Client: One residue stands out on this target, a helix-turn-helix transcriptional regulator from Bacteroidota: a glutamate on a helical face crowded with lysines. What would an antibody need in order to sit there? Here is the target.

Target: MSLSKSPLELYIIEAVKNKRKKLKKSQEDIAKVLGVTVGYIGQIESKKLKSMYSYNQLNELAKYFKCSPKDFMPEEPVEE

Client: And here is the antibody we start from, a heavy-chain and light-chain variable pair.

Starting antibody: VH: DVQLQESGPSLVKPSQTLSLTCSVTGDSVTSGDWSWIRKFPGNRLEYMGYVDKSGSAYYNPSLKSRISITRDTSKNQYYLDLNSVTTEDTATYYCANLDDDYWGQGTLVTVSA VL: DIVLTQSPATLSVTPGNSVSLSCRASQSVRFYLHWYQQKSHESPRLLIKYVLFRQSGIPSRFRGRGRGTRFRLSINSVETEDFGMYFCQQDITDIATFGGGTKLEIK

Backbone model:
């Protein structure tokens, strides 16, 4: 299998992606917030690559989106 | 806002090639995977294939000998060519980006003598 | 090649009642299972991605569950706007497949 993301990682990635799209923000916009390249955000959003947000990056995104970091997490543990 | 719009003939004769264009606005055709999906009479959906960020195309094996998906980055368009059509190819054809949930409105193509 | 079998084909429900739609995969798709809604004369709309993640703007009455080969979409207290077709779709492979659909109609 060439797929590199866990179910929890996929959940968090989609939660961030949905927040940015609801606010009409691009991958470039959040790349600037995090001090990374737009290409790195693209890698994070790919199910085929290992790149992932760190805890601190999720906290920065929560501040940017004006939400809680827990808003990126599922209500219950995710079964693999 | 991202919009996808299909264009092309609504009627194609058997044995001809069905050619459709998807025009993309608000996002680059190089930004992700861009797909063609069709819905047959009776509501069955078939994923036909996609072109990826690098311009490589990937096809449903059931169509592989007849299908071509290409793109033109300068026009921000991508294309479907389906060769040797039969009445079984009558369907509503959608262009879509499934990762971001972008869909065109769909175009009905009828294959009839 | 992964076949997704949806049941029932048609589900008649009175608004206010709850329903559960089934999707079964011929082999494991792990969590790469998504749910779409399609109303008459509209394009499909993604409801739930990766089994559990409800898309922005989708009401909380829609919930997904399952893994591997067995999946369900629940709709609590169906509203009149919910009637239409529902499809599951897998993308564990590069070429996606869709289920045959469930038509949700008013009883």
């Amino acid at each position: 299998m060439s797929l590199s993301k866990s179910p929890l990682e996929l959940y968090i990635i989609e939660a961030v992606k949905n927040k940015r799209k609801k606010l009409k923000k691009s991958q470039e916009d959040i790349a600037k917030v995090l001090g990374v390249t737009v290409g790195y955000i693209g890698q994070i959003e790919s199910k085929k690559l290992k790149s992932m947000y760190s805890y601190n990056q999720l906290n920065e995104l929560a501040k940017y989106f004006k939400c809680s970091p827990k808003d990126f997490m599922p209500e219950e543990p995710v079964e693999e | 806002d991202v919009q996808l719009q299909e264009s092309g003939p609504s009627l194609v004769k058997p044995s001809q090639t069905l050619s459709l264009t998807c025009s993309v606005t608000g996002d680059s055709v190089t930004s992700g995977d861009w797909s063609w999906i069709r819905k047959f009479p009776g509501n069955r959906l078939e994923y036909m294939g996609y072109v990826d960020k690098s311009g490589s195309a990937y096809y449903n094996p059931s169509l592989k000998s007849r299908i071509s998906i290409t793109r033109d980055t300068s026009k921000n368009q991508y294309y479907l060519d389906l060769n040797s059509v039969t009445t079984e190819d009558t369907a509503t054809y959608y262009c879509a980006n499934l990762d971001d949930d972008y869909w065109g409105q769909g175009t009905l193509v009828t294959v009839s003598a | 090649d992964i076949v997704l079998t949806q049941s029932p084909a048609t589900l008649s429900v009175t608004p206010g009642n709850s329903v559960s739609l089934s999707c079964r995969a011929s082999q494991s798709v792990r969590f790469y299972l998504h749910w779409y809604q399609q109303k008459s004369h509209e394009s499909p709309r993604l409801l739930i991605k990766y089994v559990l993640f409800r898309q922005s703007g989708i009401p909380s009455r829609f919930r997904g569950r399952g893994r591997g080969t067995r999946f369900r979409l629940s709709i609590n207290s169906v509203e009149t706007e919910d009637f239409g077709m529902y499809f599951c779709q897998q993308d564990i492979t590069d070429i996606a497949t869709f289920g045959g659909g469930t038509k949700l109609e008013i009883k």

Consultant: That glutamate is the target's E14, with K17, K21 and K22 nearby. Residues are numbered sequentially along each chain. The binding effects we discuss are plausible but only predicted, and the structures are computed too; nothing here is measured. In the starting model, the light-chain covers most of the site, while heavy-chain D99 and D100 reach the target's K17.

Client: Round one is light-chain L52->F, in CDR-L2. How does it fare?

Consultant: It is less likely to bind, by the model, so the start remains the running best. L52 has no steady target contact, and F52 only grazes the target's E79. Meanwhile neighbouring F53 loses its contact with target N18, and S56 loses its backbone H-bond to N18. The larger ring may disturb the rest of the loop.

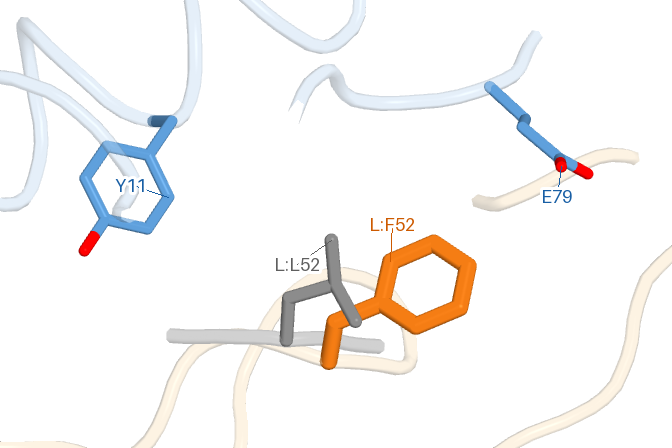
Close-up of light-chain L52->F, with the old side chain gray, the new one orange, and target residues Y11 and E79 blue. Each close-up shows one of several predicted models, with close polar atoms joined by dashes; some don't hold up in repeat predictions, and the text doesn't count them.

Client: Next, light-chain S56->N, also in CDR-L2. Better or worse?

Consultant: This mutation is expected to enhance affinity, and it becomes the running best. S56 rests against the target's N18 and holds it through a backbone H-bond. N56 instead uses its side chain to H-bond to N18's backbone, and it also reaches target K22. A longer polar side chain probably suits this polar spot.

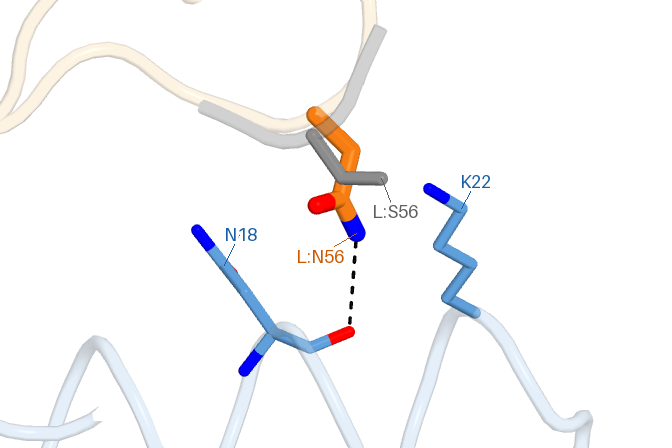
Close-up of light-chain S56->N beside target residues N18 and K22.

Client: With N56 in place, what does light-chain F31->Y do in CDR-L1?

Consultant: The model sees about the same affinity, so the running best stays. F31 lies against the target's S6, P7, L10 and E80. Y31 keeps P7 and E80, adds E79, and its side chain H-bonds to E79's backbone, but the S6 and L10 contacts go. The gains and losses may simply offset each other.

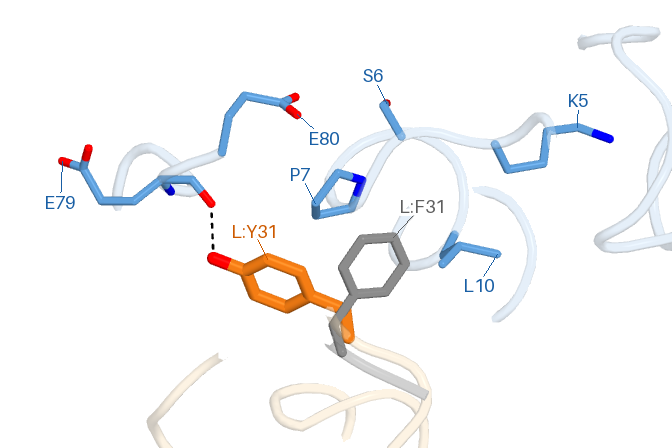
Close-up of light-chain F31->Y near target residues K5, S6, P7, L10, E79 and E80.

Client: Now the heavy-chain: Y102->W, in CDR-H3. Does the bigger aromatic matter?

Consultant: Predicted binding is essentially unchanged, and the mutation is not carried forward. Y102 only brushes the target's K21, and W102 has no steady contact at all. With so little contact to begin with, there is probably little to lose.

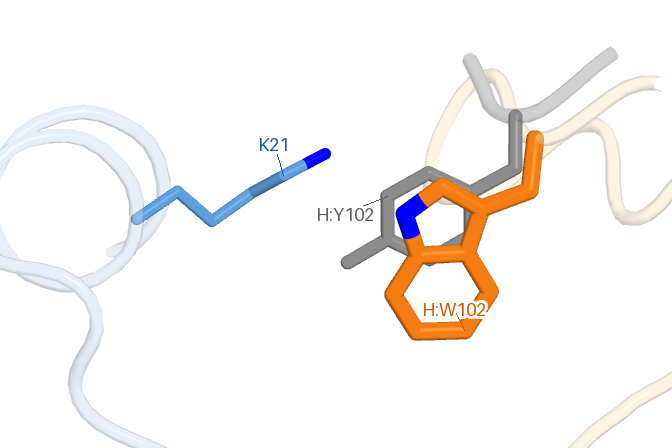
Close-up of heavy-chain Y102->W near target K21.

Client: Light-chain D91->E, in CDR-L3, keeps the negative charge and adds length. What happens?

Consultant: It is expected to reduce affinity, so D91 stays. D91 makes a salt bridge and a backbone H-bond to the target's K47. E91 keeps both and even rests more closely against K47. The contacts therefore don't explain the loss; one can only say that the shorter acid is favored here.

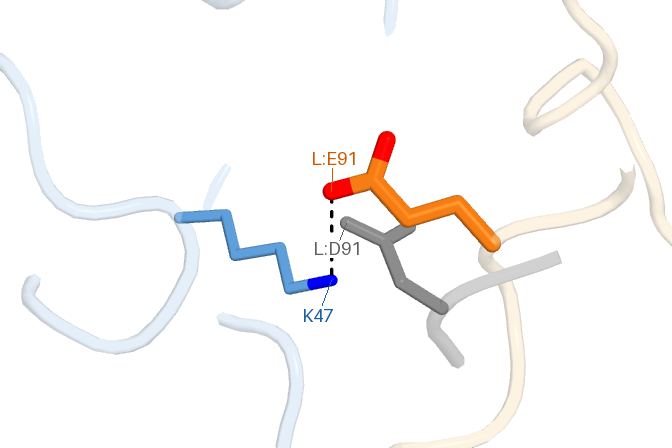
Close-up of light-chain D91->E at target K47.

Client: What about a charge swapped for an aromatic: light-chain Y50->K, in CDR-L2?

Consultant: By the model, this version is much less likely to bind, and the running best stands. Y50 lies against the target's L10 and E14. With K50 the model no longer settles on a dependable arrangement, so its new contacts can't be read. Another positive charge near so many target lysines may be unwelcome, even with E14 close by.

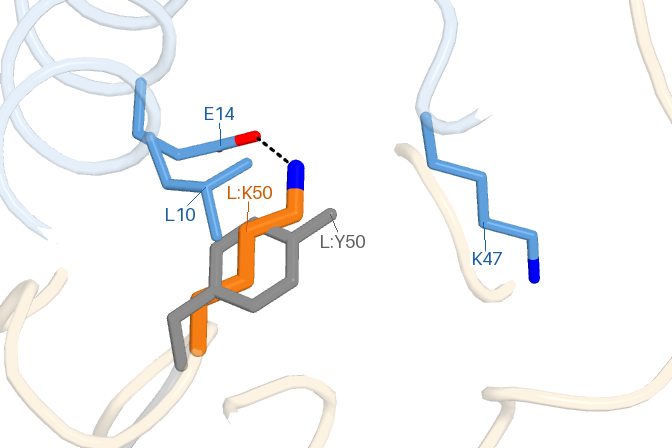
Close-up of light-chain Y50->K near target residues L10, E14 and K47.

Client: The next round has two mutations: heavy-chain D100->Q in CDR-H3 and light-chain Q55->S in CDR-L2. How does the pair do?

Consultant: Together they are expected to reduce affinity sharply, and neither is kept. D100 forms a salt bridge with the target's K17; Q100 has no charge to do so, though it H-bonds to target R20 and Q27 and keeps the backbone H-bond to K21. Q55 grazes E14 and N18, while S55 grazes only N18. Heavy-chain D33 and Y50 gain polar contacts with target K48, but light-chain N56 loses its H-bond to N18. The lost K17 salt bridge is a plausible cause, but the round doesn't separate the two mutations.

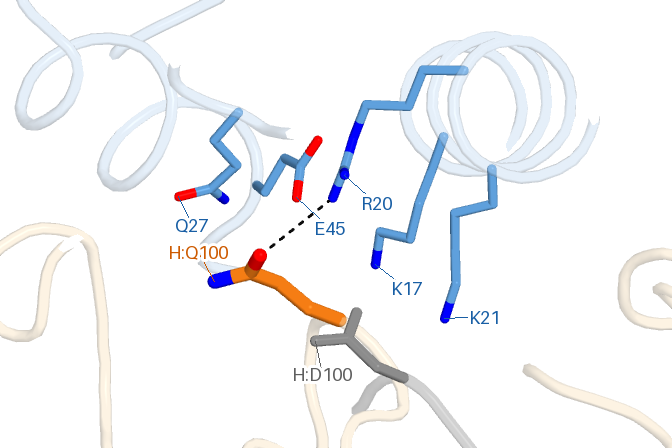
Close-up of heavy-chain D100->Q near target residues K17, R20, K21, Q27 and E45.

Client: Another pair, both light-chain: F31->Y again, now with D91->I. Where does that land?

Consultant: Much less likely to bind, by the model; the running best is unchanged. I91 keeps the backbone H-bond to the target's K47 and rests against it, but loses the salt bridge. Y31 lies against target P7 and L10, and its side chain H-bonds to K5's backbone. Since F31->Y alone changes little, the missing charge at position 91 is the likelier problem, though D91->I is never tested alone.

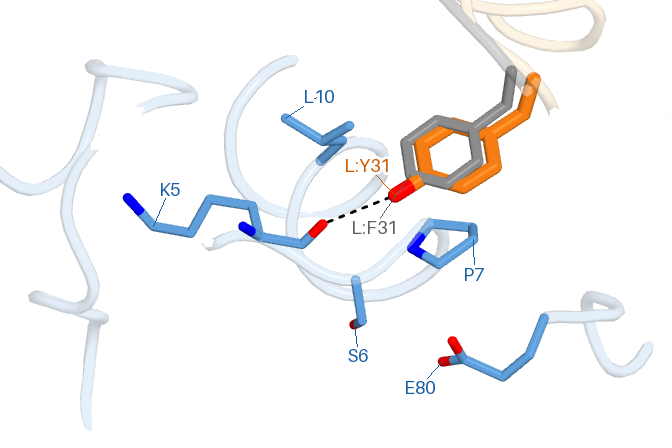
Close-up of light-chain F31->Y, from the pair with D91->I, near target residues K5, S6, P7, L10 and E80.

Client: Back to the residue carried forward: light-chain N56->V. Can a small greasy side chain replace it?

Consultant: The prediction is reduced affinity, so N56 remains. V56 still touches the target's N18, but the H-bond to N18's backbone and the contact with K22 are gone. Valine's side chain can't H-bond, which probably costs something at this polar spot.

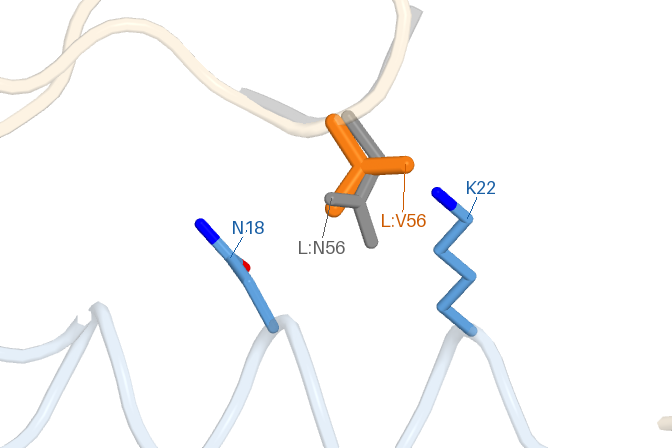
Close-up of light-chain N56->V beside target residues N18 and K22.

Client: And heavy-chain D101->W, in CDR-H3?

Consultant: A large loss of affinity is expected, and D101 stays. That is surprising from the contacts. D101 has no steady one, whereas W101 lies against the target's E14. Light-chain Y32 gains an H-bond to K5's backbone, and light-chain K49 gains one to N18 and is no longer crowded by K17. The listed contacts don't account for the loss; removing a negative charge near a lysine-rich surface may contribute.

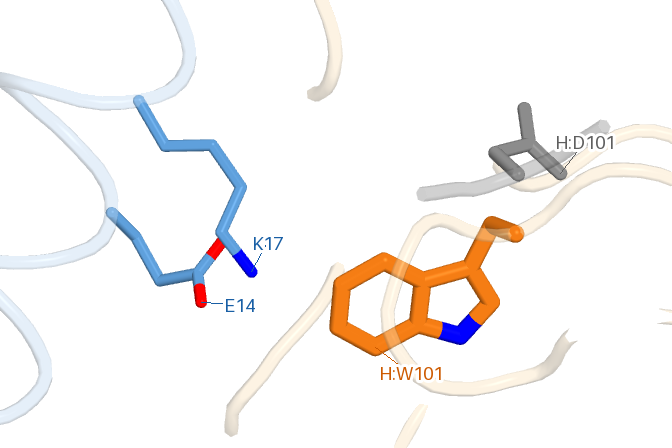
Close-up of heavy-chain D101->W near target residues E14 and K17.

Client: What does heavy-chain Y50->Q do in CDR-H2?

Consultant: Nothing much: predicted affinity is about level, and the running best keeps Y50. The tyrosine just grazes the target's K48, and Q50 has no steady contact. Such a slight touch seems to contribute little.

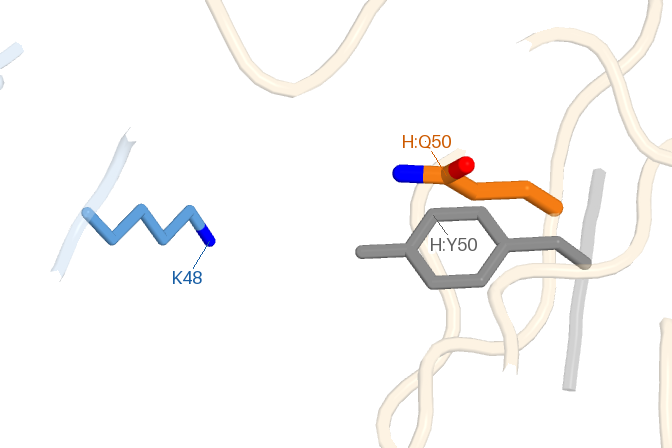
Close-up of heavy-chain Y50->Q near target K48.

Client: Then a pair across the chains: heavy-chain Y102->S in CDR-H3 and light-chain R30->Y in CDR-L1. What is the result?

Consultant: The pair is less likely to bind, by the model, and is not carried forward. S102 loses the faint touch on the target's K21, while Y30 rests against target L3, where R30 only grazes L3 and K5. The larger change is elsewhere: heavy-chain D99 and D100 lose their backbone H-bonds to K17 and K21, and D100 loses its salt bridge with K17. Losing those polar contacts fits the weaker prediction, but which mutation causes it is unresolved.

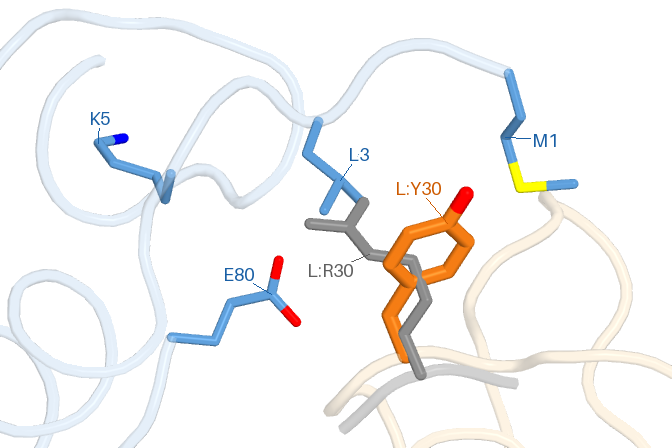
Close-up of light-chain R30->Y, from the pair with heavy-chain Y102->S, near target residues M1, L3, K5 and E80.

Client: Position 56 once more: light-chain N56->Y. Does an aromatic work there?

Consultant: No, affinity is expected to fall, and N56 holds its place. Y56 still rests against the target's K22 but loses both the contact with N18 and the H-bond to its backbone. The bulkier ring may fit less well beside N18.

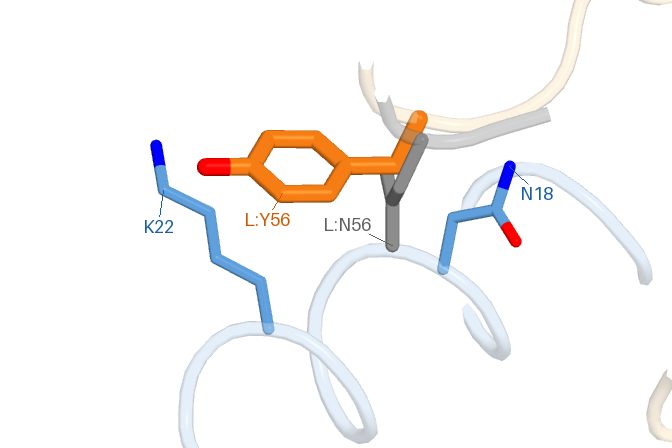
Close-up of light-chain N56->Y beside target residues N18 and K22.

Client: Two together: heavy-chain Y50->R in CDR-H2 and light-chain D94->E in CDR-L3. How do they fare?

Consultant: The pair is expected to enhance affinity, and both mutations enter the running best. E94 keeps D94's salt bridge with the target's K48 and also reaches M1, perhaps because it is longer. R50 sits close to K48, like charge near like charge, which looks unhelpful on its own. The credit can't be divided, since neither mutation is tried alone.

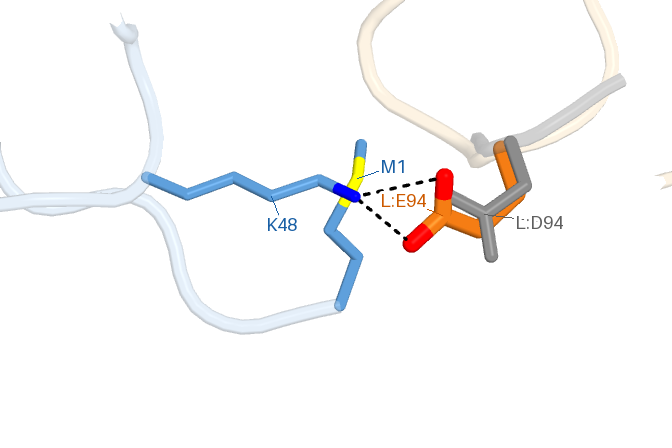
Close-up of light-chain D94->E, from the pair with heavy-chain Y50->R, near target residues M1 and K48.

Client: Now light-chain F53->V, in CDR-L2. Does trimming that ring help or hurt?

Consultant: It is more likely to bind, by the model, and V53 joins the running best. F53 lies against the target's Y11, E14, A15 and N18; V53 keeps only Y11 and E14. In exchange, neighbouring R54 gains a backbone H-bond to N18. The smaller side chain may let the loop sit closer.

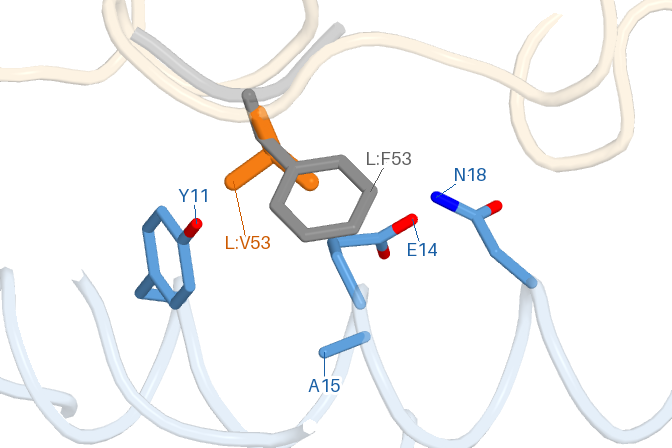
Close-up of light-chain F53->V near target residues Y11, E14, A15 and N18.

Client: On this new background, what about light-chain F31->M?

Consultant: Predicted affinity hardly moves, so F31 stays. F31 now touches the target's P7 and E80; M31 keeps P7 only, and light-chain Y50 loses its contact with E14. Methionine is still greasy enough to cover P7, which may be why so little changes.

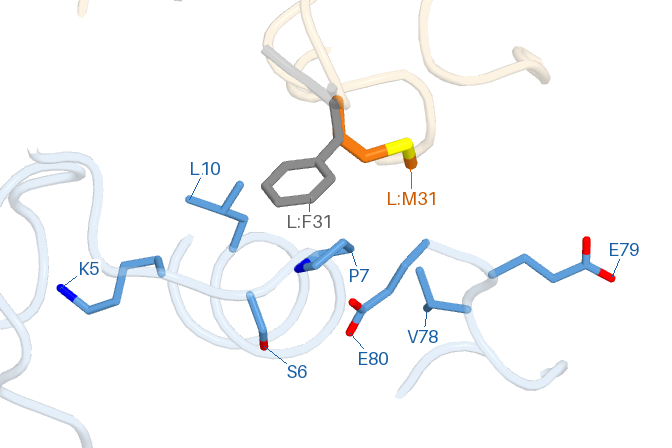
Close-up of light-chain F31->M near target residues K5, S6, P7, L10, V78, E79 and E80.

Client: And light-chain F31->S, which removes most of the side chain?

Consultant: Again the model finds no real difference, and the running best stands. S31 keeps a contact with the target's P7 but gives up E80, while light-chain Y32 gains a side-chain H-bond to K5's backbone. That gain may offset the lost bulk.

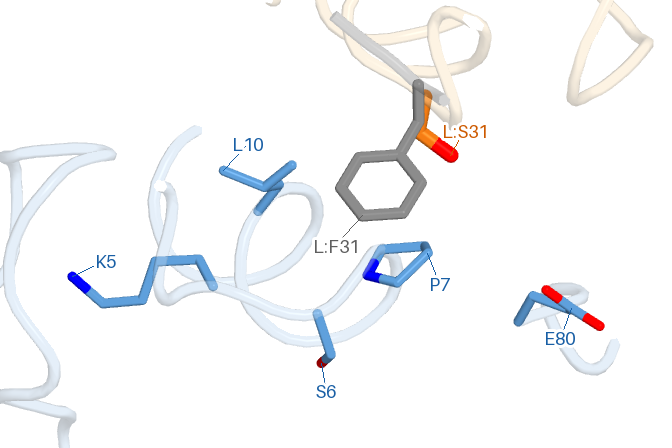
Close-up of light-chain F31->S near target residues K5, S6, P7, L10 and E80.

Client: So which design comes out on top?

Consultant: The one carrying light-chain S56->N, F53->V and D94->E with heavy-chain Y50->R. By the model, it is far more likely to bind than the start.

Final antibody: VH: DVQLQESGPSLVKPSQTLSLTCSVTGDSVTSGDWSWIRKFPGNRLEYMGRVDKSGSAYYNPSLKSRISITRDTSKNQYYLDLNSVTTEDTATYYCANLDDDYWGQGTLVTVSA VL: DIVLTQSPATLSVTPGNSVSLSCRASQSVRFYLHWYQQKSHESPRLLIKYVLVRQNGIPSRFRGRGRGTRFRLSINSVETEDFGMYFCQQDITEIATFGGGTKLEIK

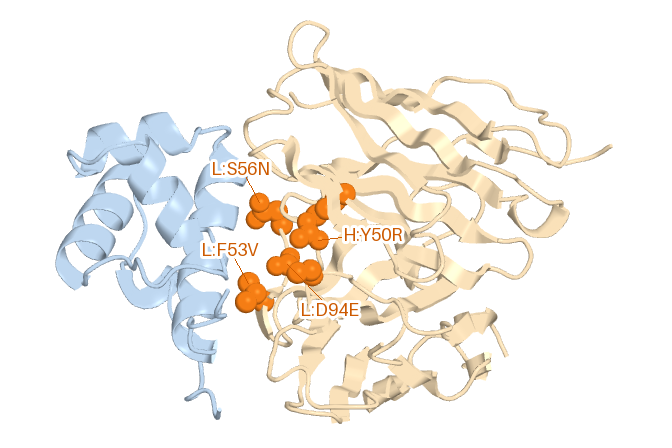
The whole final complex, target pale blue and antibody pale orange, with the side chains that differ from the start as orange spheres.

Client: What, then, does this target want from a binder?

Consultant: The predictions favor acids facing its lysines. Light-chain D91 pairs with K47, and there aspartate is preferred to glutamate; isoleucine fares badly, though only alongside another mutation. Light-chain E94 pairs with K48 and heavy-chain D100 with K17, but their mutations are tested only in pairs, so those lessons are less certain. Heavy-chain D101 is best left alone, even without a steady contact.

Around E14, keep light-chain Y50, which also covers L10; lysine there is strongly disfavored. A compact V53 is favored over phenylalanine, and L52 over a bulkier ring. At 56, asparagine does best beside N18 and K22, ahead of serine, valine and tyrosine.

Light-chain position 31 is tolerant: phenylalanine, tyrosine, methionine and serine score alike when changed alone. Heavy-chain Y102->W and Y50->Q also matter little. Avoid bulk that disturbs CDR-L2, and avoid giving up negative charge where the lysines gather.